Swapping antibody side chains against a pentatricopeptide repeat protein

The target, a pentatricopeptide repeat-containing protein from Pentapetalae, or possibly one domain of it: MHARCGEMRFARKAIGLFMEMGEEGFEPDEMTLVSVLGACGDLGDLGLGRWVDWFVVDKKMEVNSYVGSALIDMYGKCGDLISARRVFDSMPNKDVVTWNAFITG

The starting antibody Fv, with heavy and light chains: VH: QVQLQQSDAELVKPGASVKISCKASGYTFTSYSIHWAKQKPEQGLEWIGYISPSDGETKYNEKFKGKATLTADKSSSTAYMQLNSLTSEDSAVYFCKRSFIKHWGQGTTLTVSS VL: DIQMTQSPASLSVSVGETVTITCRASENIKSDLAWYQQKQGKSPQLLVYAASYLADGVPSRFSGSGSGTQYSLKINSLQSEDFGSYYCQHFFDLPLTFGGGTRLEIK

Predicted structure:
């Protein structure tokens, strides 16, 4: 319970930083996106998770195993299994982490 | 620091074409889509479409296909919207907006008058 | 196309009052919704993204909420600088339609 309160504070900070980077003209990197998606999953925040997903599409980023697994995990934690399946099906390369994220969803 | 500077107001005759520009600065132009919207006096906003400057991909609101053409010039960091076969219904303020940002371009007023 | 029904179309209120503006989507848009503020003669500015997240620099008296097809923007303790027009927009599917707008006027 107390540890989850700490995780929620980290999650909200990561989300805030994501938007500030864009306003300053800086681009979030892959690790930042993975962190924000993890935060969205931990909070159960489907709306923000979908906002980040749209960011990935808008930038024409390759959905690699890092970003793809983070999206699948986020959607699974938020209960959007259709979107989790869509992401899984769209990935060109699937590793063990990708399969595990999808199966646990 | 991110800025979108639009071209000046236009007064044009029916049937003409106009090309509105949106010059971007303060960020990597090819990293974000540019969206366009129309606002008529006393009416709301209409989404026209977007362009991805990285590969030139466009998506249009079906209402504006054939009316609007979106292009982008990477070398000048400028997005363009051309409006064809102008009528009085095209008189409006037109805005450009980068994806994932708070502030829009300042708007370009188009007046179509005989 | 997803229709966004925004209400009320206009509202006259006094400074210090609390205001709620609503947008109803014709189908579930899964919180893919933004709110914009437009002051007279100016361009719109992003106020809220992802239904409930405030854009940088937006005062905490603003809040967004909702899910599915029903979304709201609330302004607590209205300030004189809050008068203007407000719009919602969805990002769920093309076209990315706006609500009809709400004009907020001083009483």
């Amino acid at each position: 319970m107390h540890a989850r309160c700490g995780e929620m504070r980290f999650a909200r900070k990561a989300i805030g930083l994501f938007m500030e980077m864009g306003e300053e003209g800086f681009e979030p990197d892959e690790m930042t996106l993975v962190s924000v998606l993890g935060a969205c999953g931990d909070l159960g925040d489907l709306g923000l998770g979908r906002w980040v997903d749209w960011f990935v599409v808008d930038k024409k980023m390759e959905v690699n195993s890092y970003v793809g697994s983070a999206l699948i995990d986020m959607y699974g934690k938020c209960g959007d299994l259709i979107s989790a399946r869509r992401v899984f099906d769209s990935m060109p390369n699937k590793d063990v982490v990708t399969w595990n994220a999808f199966i646990t969803g | 620091q991110v800025q979108l500077q639009q071209s000046d107001a236009e007064l044009v005759k029916p049937g003409a074409s106009v090309k509105i520009s949106c010059k971007a600065s303060g960020y990597t132009f090819t990293s974000y889509s540019i969206h366009w919207a129309k606002q008529k006096p006393e009416q709301g906003l209409e989404w026209i479409g977007y362009i991805s400057p990285s590969d030139g991909e466009t998506k249009y609101n079906e209402k504006f296909k054939g009316k609007a053409t979106l292009t982008a010039d990477k070398s000048s960091s400028t997005a363009y919207m051309q409006l064809n076969s102008l009528t009085s219904e095209d008189s409006a303020v037109y805005f450009c907006k980068r994806s994932f940002i708070k502030h829009w371009g300042q708007g370009t007023t188009l007046t179509v008058s005989s | 196309d997803i229709q966004m029904t925004q209400s009320p179309a206009s509202l006259s209120v006094s400074v210090g009052e609390t205001v709620t503006i609503t947008c109803r989507a014709s189908e579930n848009i899964k919180s893919d919704l933004a709110w914009y503020q437009q002051k007279q003669g100016k361009s719109p500015q992003l106020l809220v993204y992802a239904a409930s997240y405030l854009a940088d620099g937006v005062p905490s008296r603003f809040s967004g909420s909702g899910s599915g097809t029903q979304y709201s923007l609330k302004i607590n303790s209205l300030q004189s600088e809050d008068f203007g027009s407000y719009y919602c927009q969805h990002f769920f599917d093309l076209p990315l339609t706006f609500g009809g707008g709400t004009r907020l006027e001083i009483k």

The site is mostly helical. It offers nonpolar residues (Ile15, Met19, Leu48, Trp51, Trp54, Phe55) among charged ones (Glu23, Glu27, Asp45, Arg50, Asp58, Lys59, Lys60). Numbering runs sequentially along each chain, and antibody residues are marked heavy or light.

All structures and binding changes here are computed, and none has been checked by measurement. Each trial alters the working design, the best so far, and is compared with it.

Trial 1. What does heavy G26A/E57F/F100Y do?

Prediction: Computed binding goes down sharply, and the antibody cannot be placed reliably. Heavy Glu57 had a salt bridge to target Lys60, heavy Phe100 lay against Trp51, Trp54, Phe55 and Asp58, and heavy Gly26 only grazed the target. Removing the charge or adding a hydroxyl among aromatic rings could hurt, but the swaps cannot be separated.

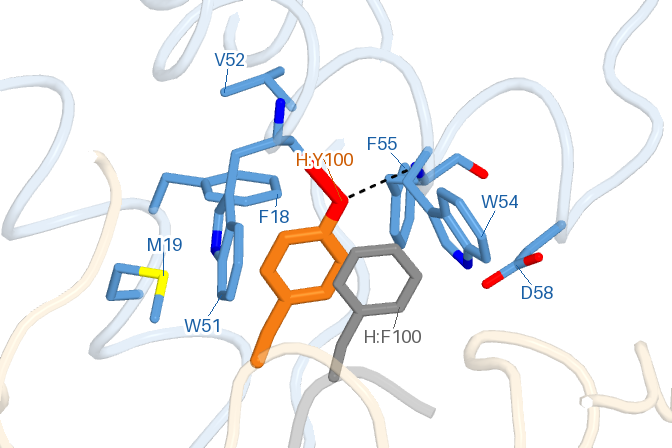
Heavy F100Y near target Trp51, Trp54 and Phe55, with the old side chain gray, the new one orange and target residues blue. Throughout, dashed lines are the polar contacts of just the one model drawn; the text follows the consensus of the predictions, so the two can differ.

Trial 2. How does heavy Y32V fare?

Prediction: The modelled interaction gets much weaker, with no trustworthy pose. Heavy Tyr32, in CDR-H1, rested on target Phe55, and valine is probably too short to replace its ring.

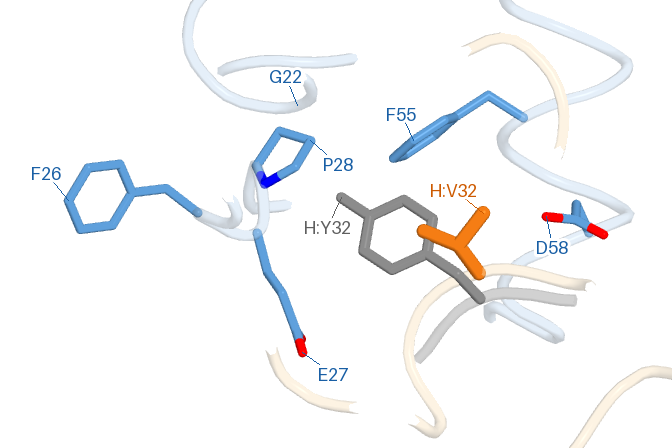
Heavy Y32V near target Glu27 and Phe55.

Trial 3. What about heavy Y32K?

Prediction: Computed binding goes far down, again without a dependable pose. Lysine has length but no flat face for target Phe55, which suggests that reach alone is insufficient.

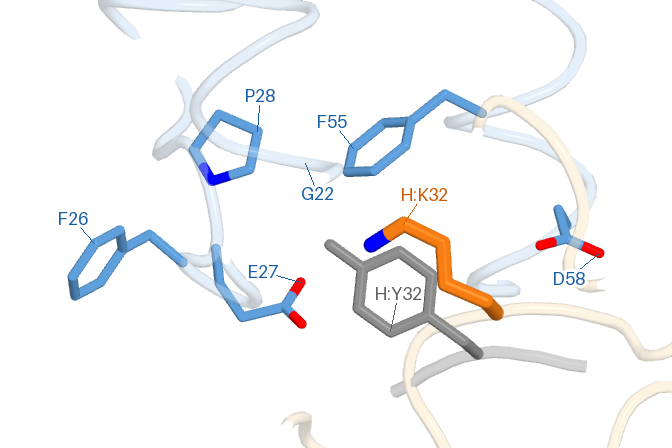
Heavy Y32K near target Glu27 and Phe55.

Trial 4. What follows from heavy S99W with light K30D?

Prediction: The modelled interaction gets far weaker, and the pose is uncertain. Heavy Ser99 hydrogen-bonded to target Asp58, while light Lys30 lay against Arg50 and paired with Asp80. Tryptophan may crowd the interface and aspartate may repel Asp80, but neither is tested alone here.

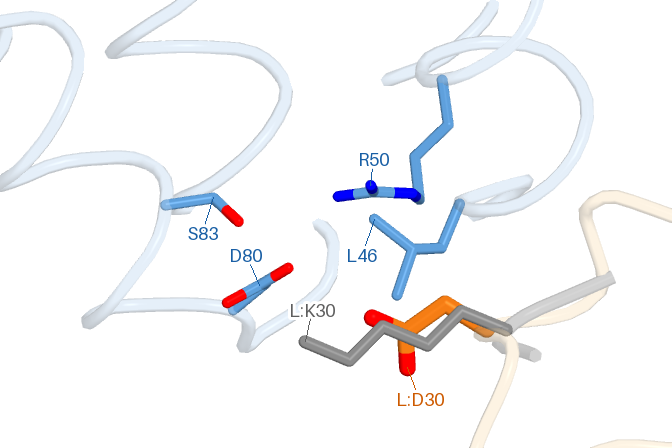
Light K30D near target Arg50 and Asp80.

Trial 5. What happens with heavy S52H?

Prediction: Computed binding goes up. In CDR-H2, serine barely reached target Lys60, whereas histidine packs against Lys60 and Asp58 and hydrogen-bonds to the Asp58 backbone. Its polar ring seems to fill a gap while satisfying a polar partner. Heavy Tyr32 also gains contact with target Glu27 and Lys59. The swap joins the working design.

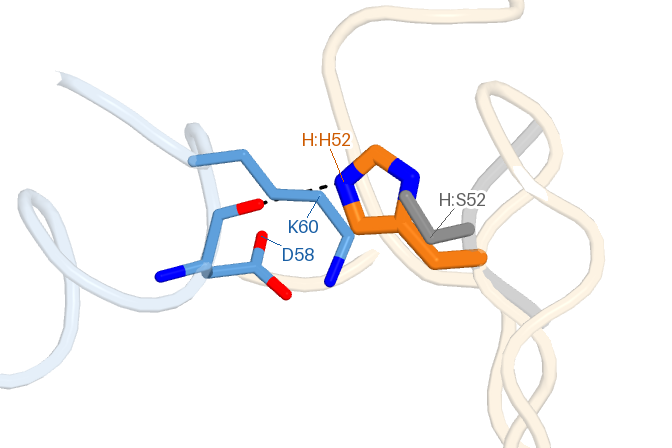
Heavy S52H beside target Asp58 and Lys60.

Trial 6. How does light Y49I/Y53F compare?

Prediction: The modelled interaction gets stronger. Light Ile49, a framework residue, keeps tyrosine's contacts with target Met19, Leu48 and Trp51. Light Phe53 gives up a hydrogen bond to Asp45, stays on Ile15 and Leu48, and adds Gly16 and Met19. This greasy patch plausibly prefers side chains without hydroxyls. Both swaps are kept and share the credit.

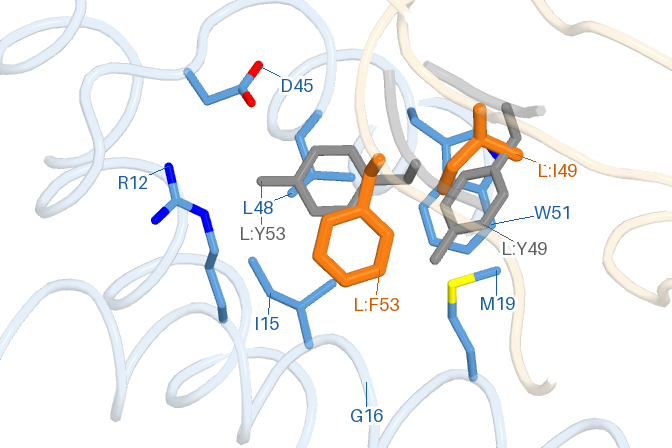
Light Y49I/Y53F among target Ile15, Met19, Leu48 and Trp51.

Trial 7. What comes of heavy Y32F/S99I with light F92Y?

Prediction: Computed binding goes up. Heavy Phe32 still packs on target Glu27, Phe55 and Lys59, and though it loses its hydrogen bond to Glu27, heavy Thr28 and Ser31 now bond there. Heavy Ile99 trades serine's bond to Asp58 for packing on Trp54, perhaps a useful burial of that ring. Light Tyr92 stays on Arg50 but leaves Trp54. All three swaps carry forward.

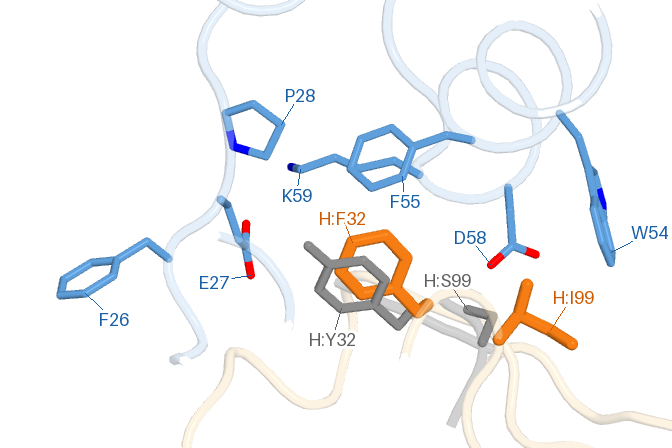
Heavy Y32F/S99I near target Glu27, Trp54, Phe55 and Asp58.

Trial 8. What does heavy I101F with light K30D/D32M do?

Prediction: The modelled interaction gets weaker. Heavy Phe101 extends isoleucine's contact with target Glu23 to Met19, Gly22 and Phe55. Light Met32 packs on Arg50, Trp51 and Trp54 but forfeits aspartate's salt bridge to Arg50, which light Asp30 takes over. The added contacts leave the decline unexplained, and the swaps are dropped.

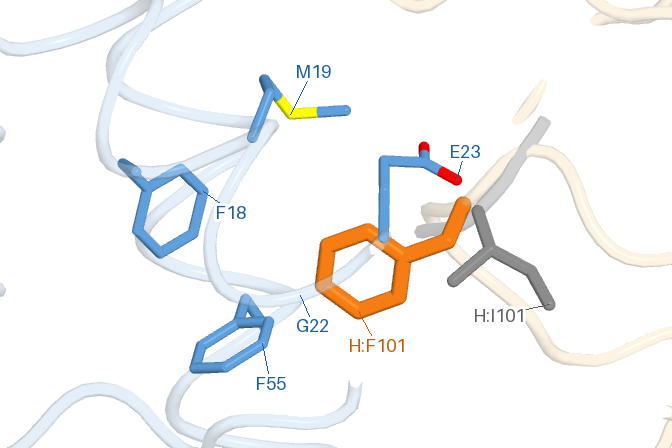
Heavy I101F near target Met19, Gly22, Glu23 and Phe55.

Trial 9. How does heavy F100V fare?

Prediction: Computed binding goes down. In CDR-H3, valine touches target Met19 and Trp51 but loses Trp54, Phe55 and Asp58, and light Phe91 also parts from Trp54. A large ring appears necessary to span this aromatic cluster.

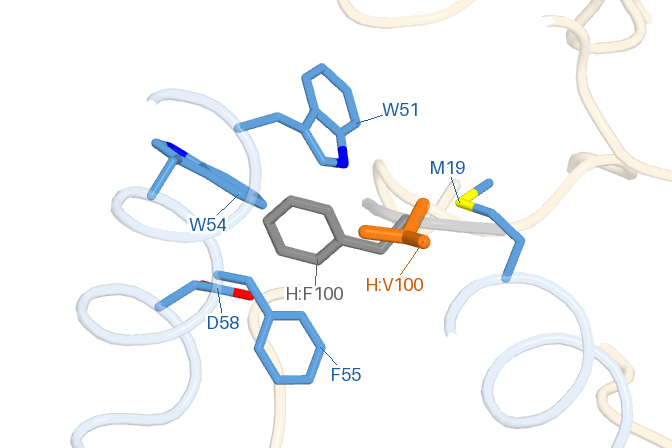
Heavy F100V facing target Trp51, Trp54 and Phe55.

Trial 10. And heavy F100V together with light K30D?

Prediction: The modelled interaction gets much weaker. Of phenylalanine's partners, heavy Val100 retains only target Trp51, while light residue 30 moves from Arg50 to Leu46. The drop exceeds that of heavy F100V alone, suggesting the light swap adds its own cost.

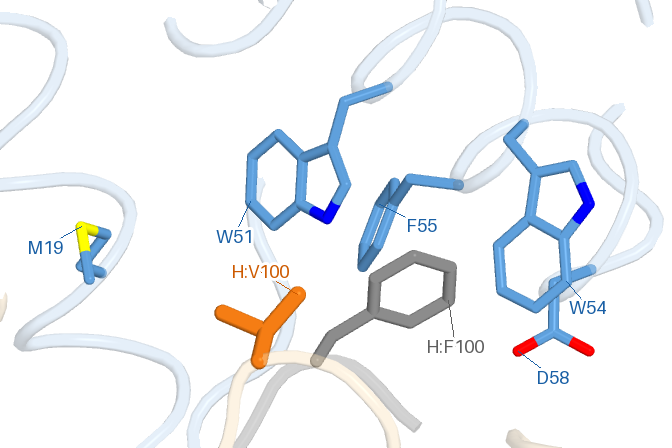
Heavy F100V near target Met19, Trp51 and Trp54.

Trial 11. What does light K30D do alone?

Prediction: Computed binding goes down. Light Lys30, in CDR-L1, packed against target Arg50 despite their like charges, but the shorter aspartate only brushes Arg50 and Gly47. Lysine's long chain may be worth more than the repulsion costs.

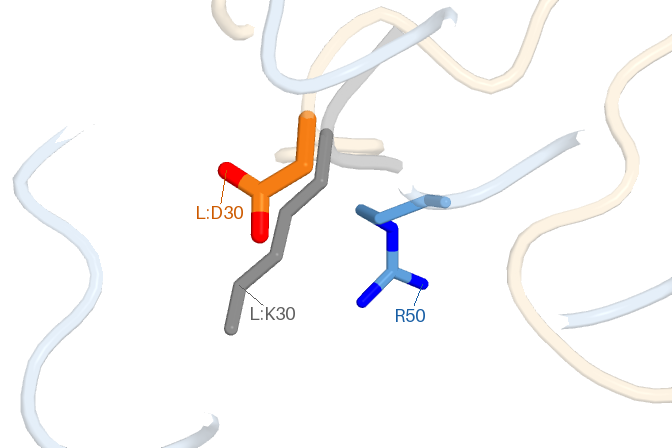
Light K30D beside target Arg50.

Trial 12. What results from heavy I101F with light K30D?

Prediction: The modelled interaction gets weaker. Heavy Phe101 again reaches target Met19, Gly22 and Phe55, but heavy Lys102 loses its backbone hydrogen bond to Glu23. Light Asp30 leaves Arg50 and sits near the like-charged Asp80. Because light K30D is unfavorable by itself, the phenylalanine's own effect remains unclear.

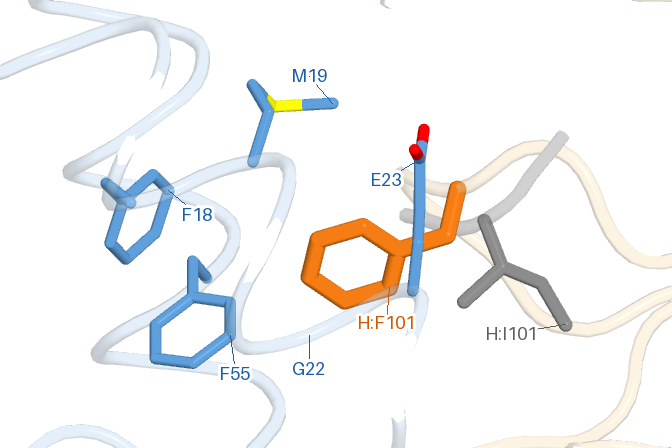
Heavy I101F among target Met19, Glu23 and Phe55.

Trial 13. How does heavy Y27L with light K30D/A55L compare?

Prediction: Computed binding goes down. Heavy residue 27 only skims target Gly25 either way, and light Leu55 loses alanine's faint contact with Met19. Light Asp30 again exchanges Arg50 for a place near Asp80, and that swap could account for the loss.

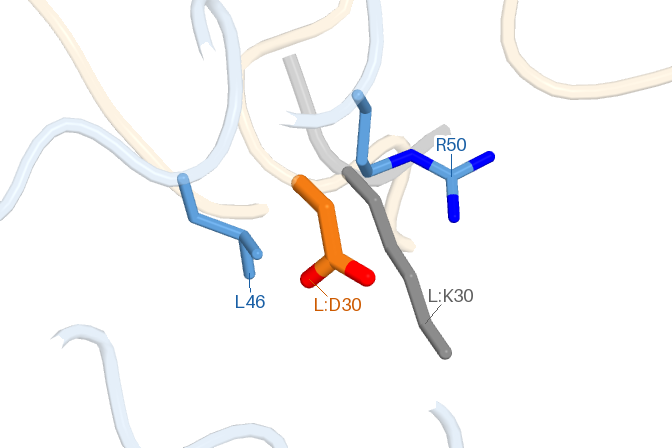
Light K30D near target Leu46 and Arg50.

Trial 14. What happens with light D32M/F91G?

Prediction: The modelled interaction gets weaker. Light Met32 reaches target Trp51 and Trp54 at the price of the Arg50 salt bridge. Light Gly91, in CDR-L3, hardly touches Trp54, which phenylalanine had covered. Light Leu96 moves onto Trp54 but apparently cannot compensate.

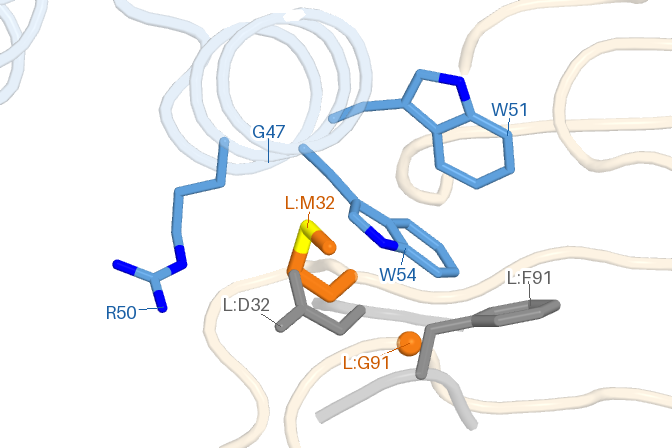
Light D32M/F91G near target Arg50, Trp51 and Trp54.

Trial 15. What does heavy F32Y, restoring the starting residue, do?

Prediction: Computed binding stays about level. Either ring packs on target Glu27, Phe55 and Lys59, and tyrosine regains a hydrogen bond to Glu27 as heavy Thr28 loses one. The hydroxyl seems optional, so the gain in trial 7 probably came from heavy S99I, light F92Y or both. The working design keeps phenylalanine.

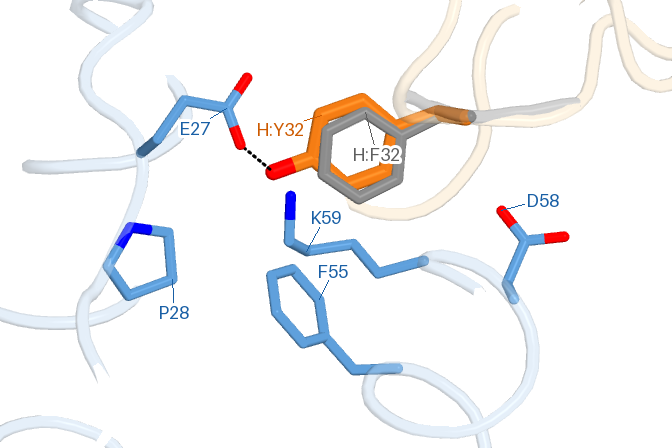
Heavy F32Y beside target Glu27, Phe55 and Lys59.

Trial 16. How does light K30D/D32M fare?

Prediction: Computed binding goes down. The salt bridge to target Arg50 shifts from light residue 32 to 30, and methionine packs only on Arg50. The two positions do not seem interchangeable, though the contacts do not show why.

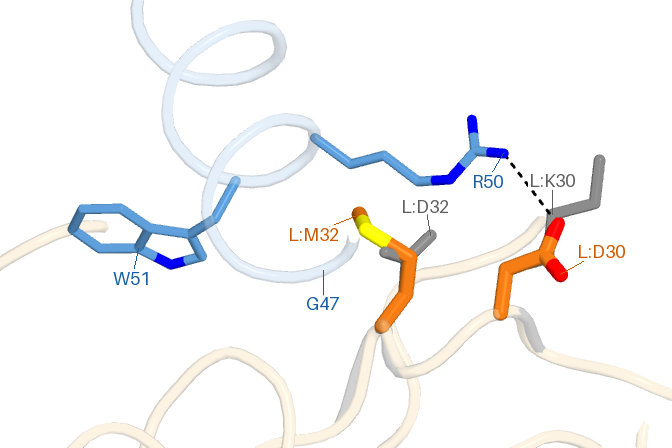
Light K30D/D32M around target Arg50.

Trial 17. What follows from heavy S54Y with light F53I/A55G?

Prediction: The modelled interaction gets far weaker. Heavy Tyr54 packs on target Lys60, which serine only grazed, and light residue 55 remains marginal to Met19. Light Ile53 loses phenylalanine's hold on Ile15, Met19 and Leu48, while light Ile49 slips off Leu48. Uncovering this patch is the likeliest cause, although no swap is isolated.

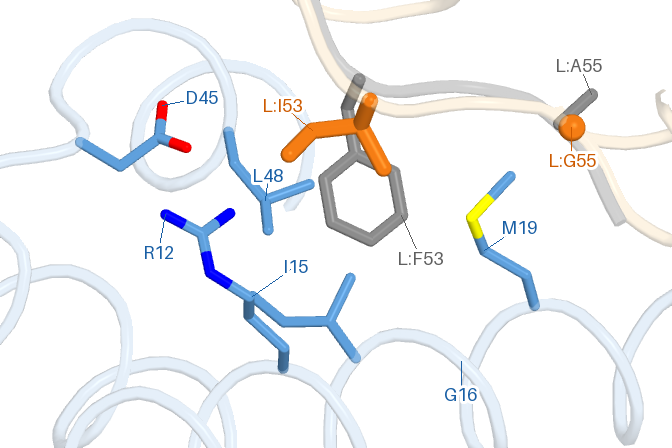
Light F53I/A55G near target Ile15, Met19 and Leu48.

Trial 18. What does heavy F32L with light S52G/Y92N do?

Prediction: Computed binding goes down. Heavy Leu32 keeps target Phe55 and Lys59 but exchanges Glu27 for Asp58. Light Asn92 scarcely meets Arg50, where tyrosine had packed, and light Gly52 loses serine's slight touch on Asp45. Either lost ring could be responsible.

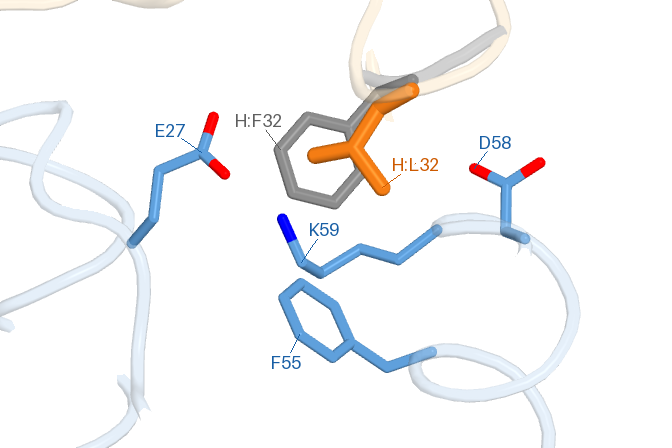
Heavy F32L near target Glu27, Phe55, Asp58 and Lys59.

The best design overall comes from trial 7 and carries heavy Y32F/S52H/S99I and light Y49I/Y53F/F92Y. Its computed binding is far above the start's, and its interface is modelled with moderate confidence.

Its sequence is: VH: QVQLQQSDAELVKPGASVKISCKASGYTFTSFSIHWAKQKPEQGLEWIGYIHPSDGETKYNEKFKGKATLTADKSSSTAYMQLNSLTSEDSAVYFCKRIFIKHWGQGTTLTVSS VL: DIQMTQSPASLSVSVGETVTITCRASENIKSDLAWYQQKQGKSPQLLVIAASFLADGVPSRFSGSGSGTQYSLKINSLQSEDFGSYYCQHFYDLPLTFGGGTRLEIK

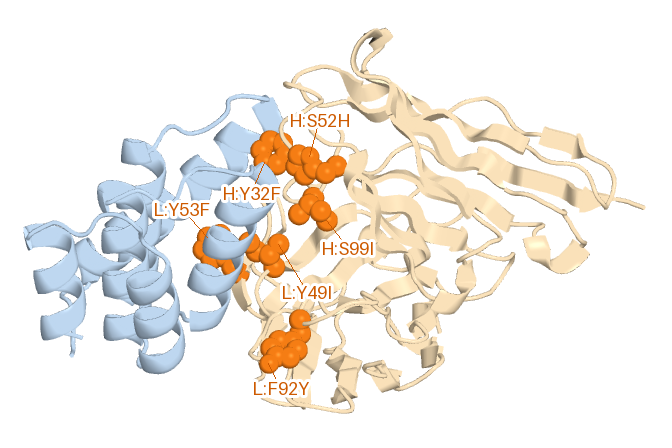
The whole final complex, with the target pale blue, the binder pale orange and side chains that differ from the start as orange spheres.

For this target, the predictions favor covering the Trp51, Trp54 and Phe55 cluster with phenylalanine at heavy 100 and either phenylalanine or tyrosine at heavy 32, supported by heavy Ile99 and light Phe91. On the target's Ile15, Met19 and Leu48 patch, they favor nonpolar light Ile49 and Phe53 together.

At the polar edges, they favor heavy His52 against target Asp58 and Lys60, with heavy Asp55 and Glu57 retained as salt-bridge partners for Lys60. Around target Arg50, the preferred set is light Lys30, Asp32 and Tyr92, though only the lysine is tested alone.

The predictions argue against valine or lysine at heavy 32, valine at heavy 100 and aspartate at light 30. Combinations that remove the ring at light 53, 91 or 92, or place methionine at light 32, also lower computed binding.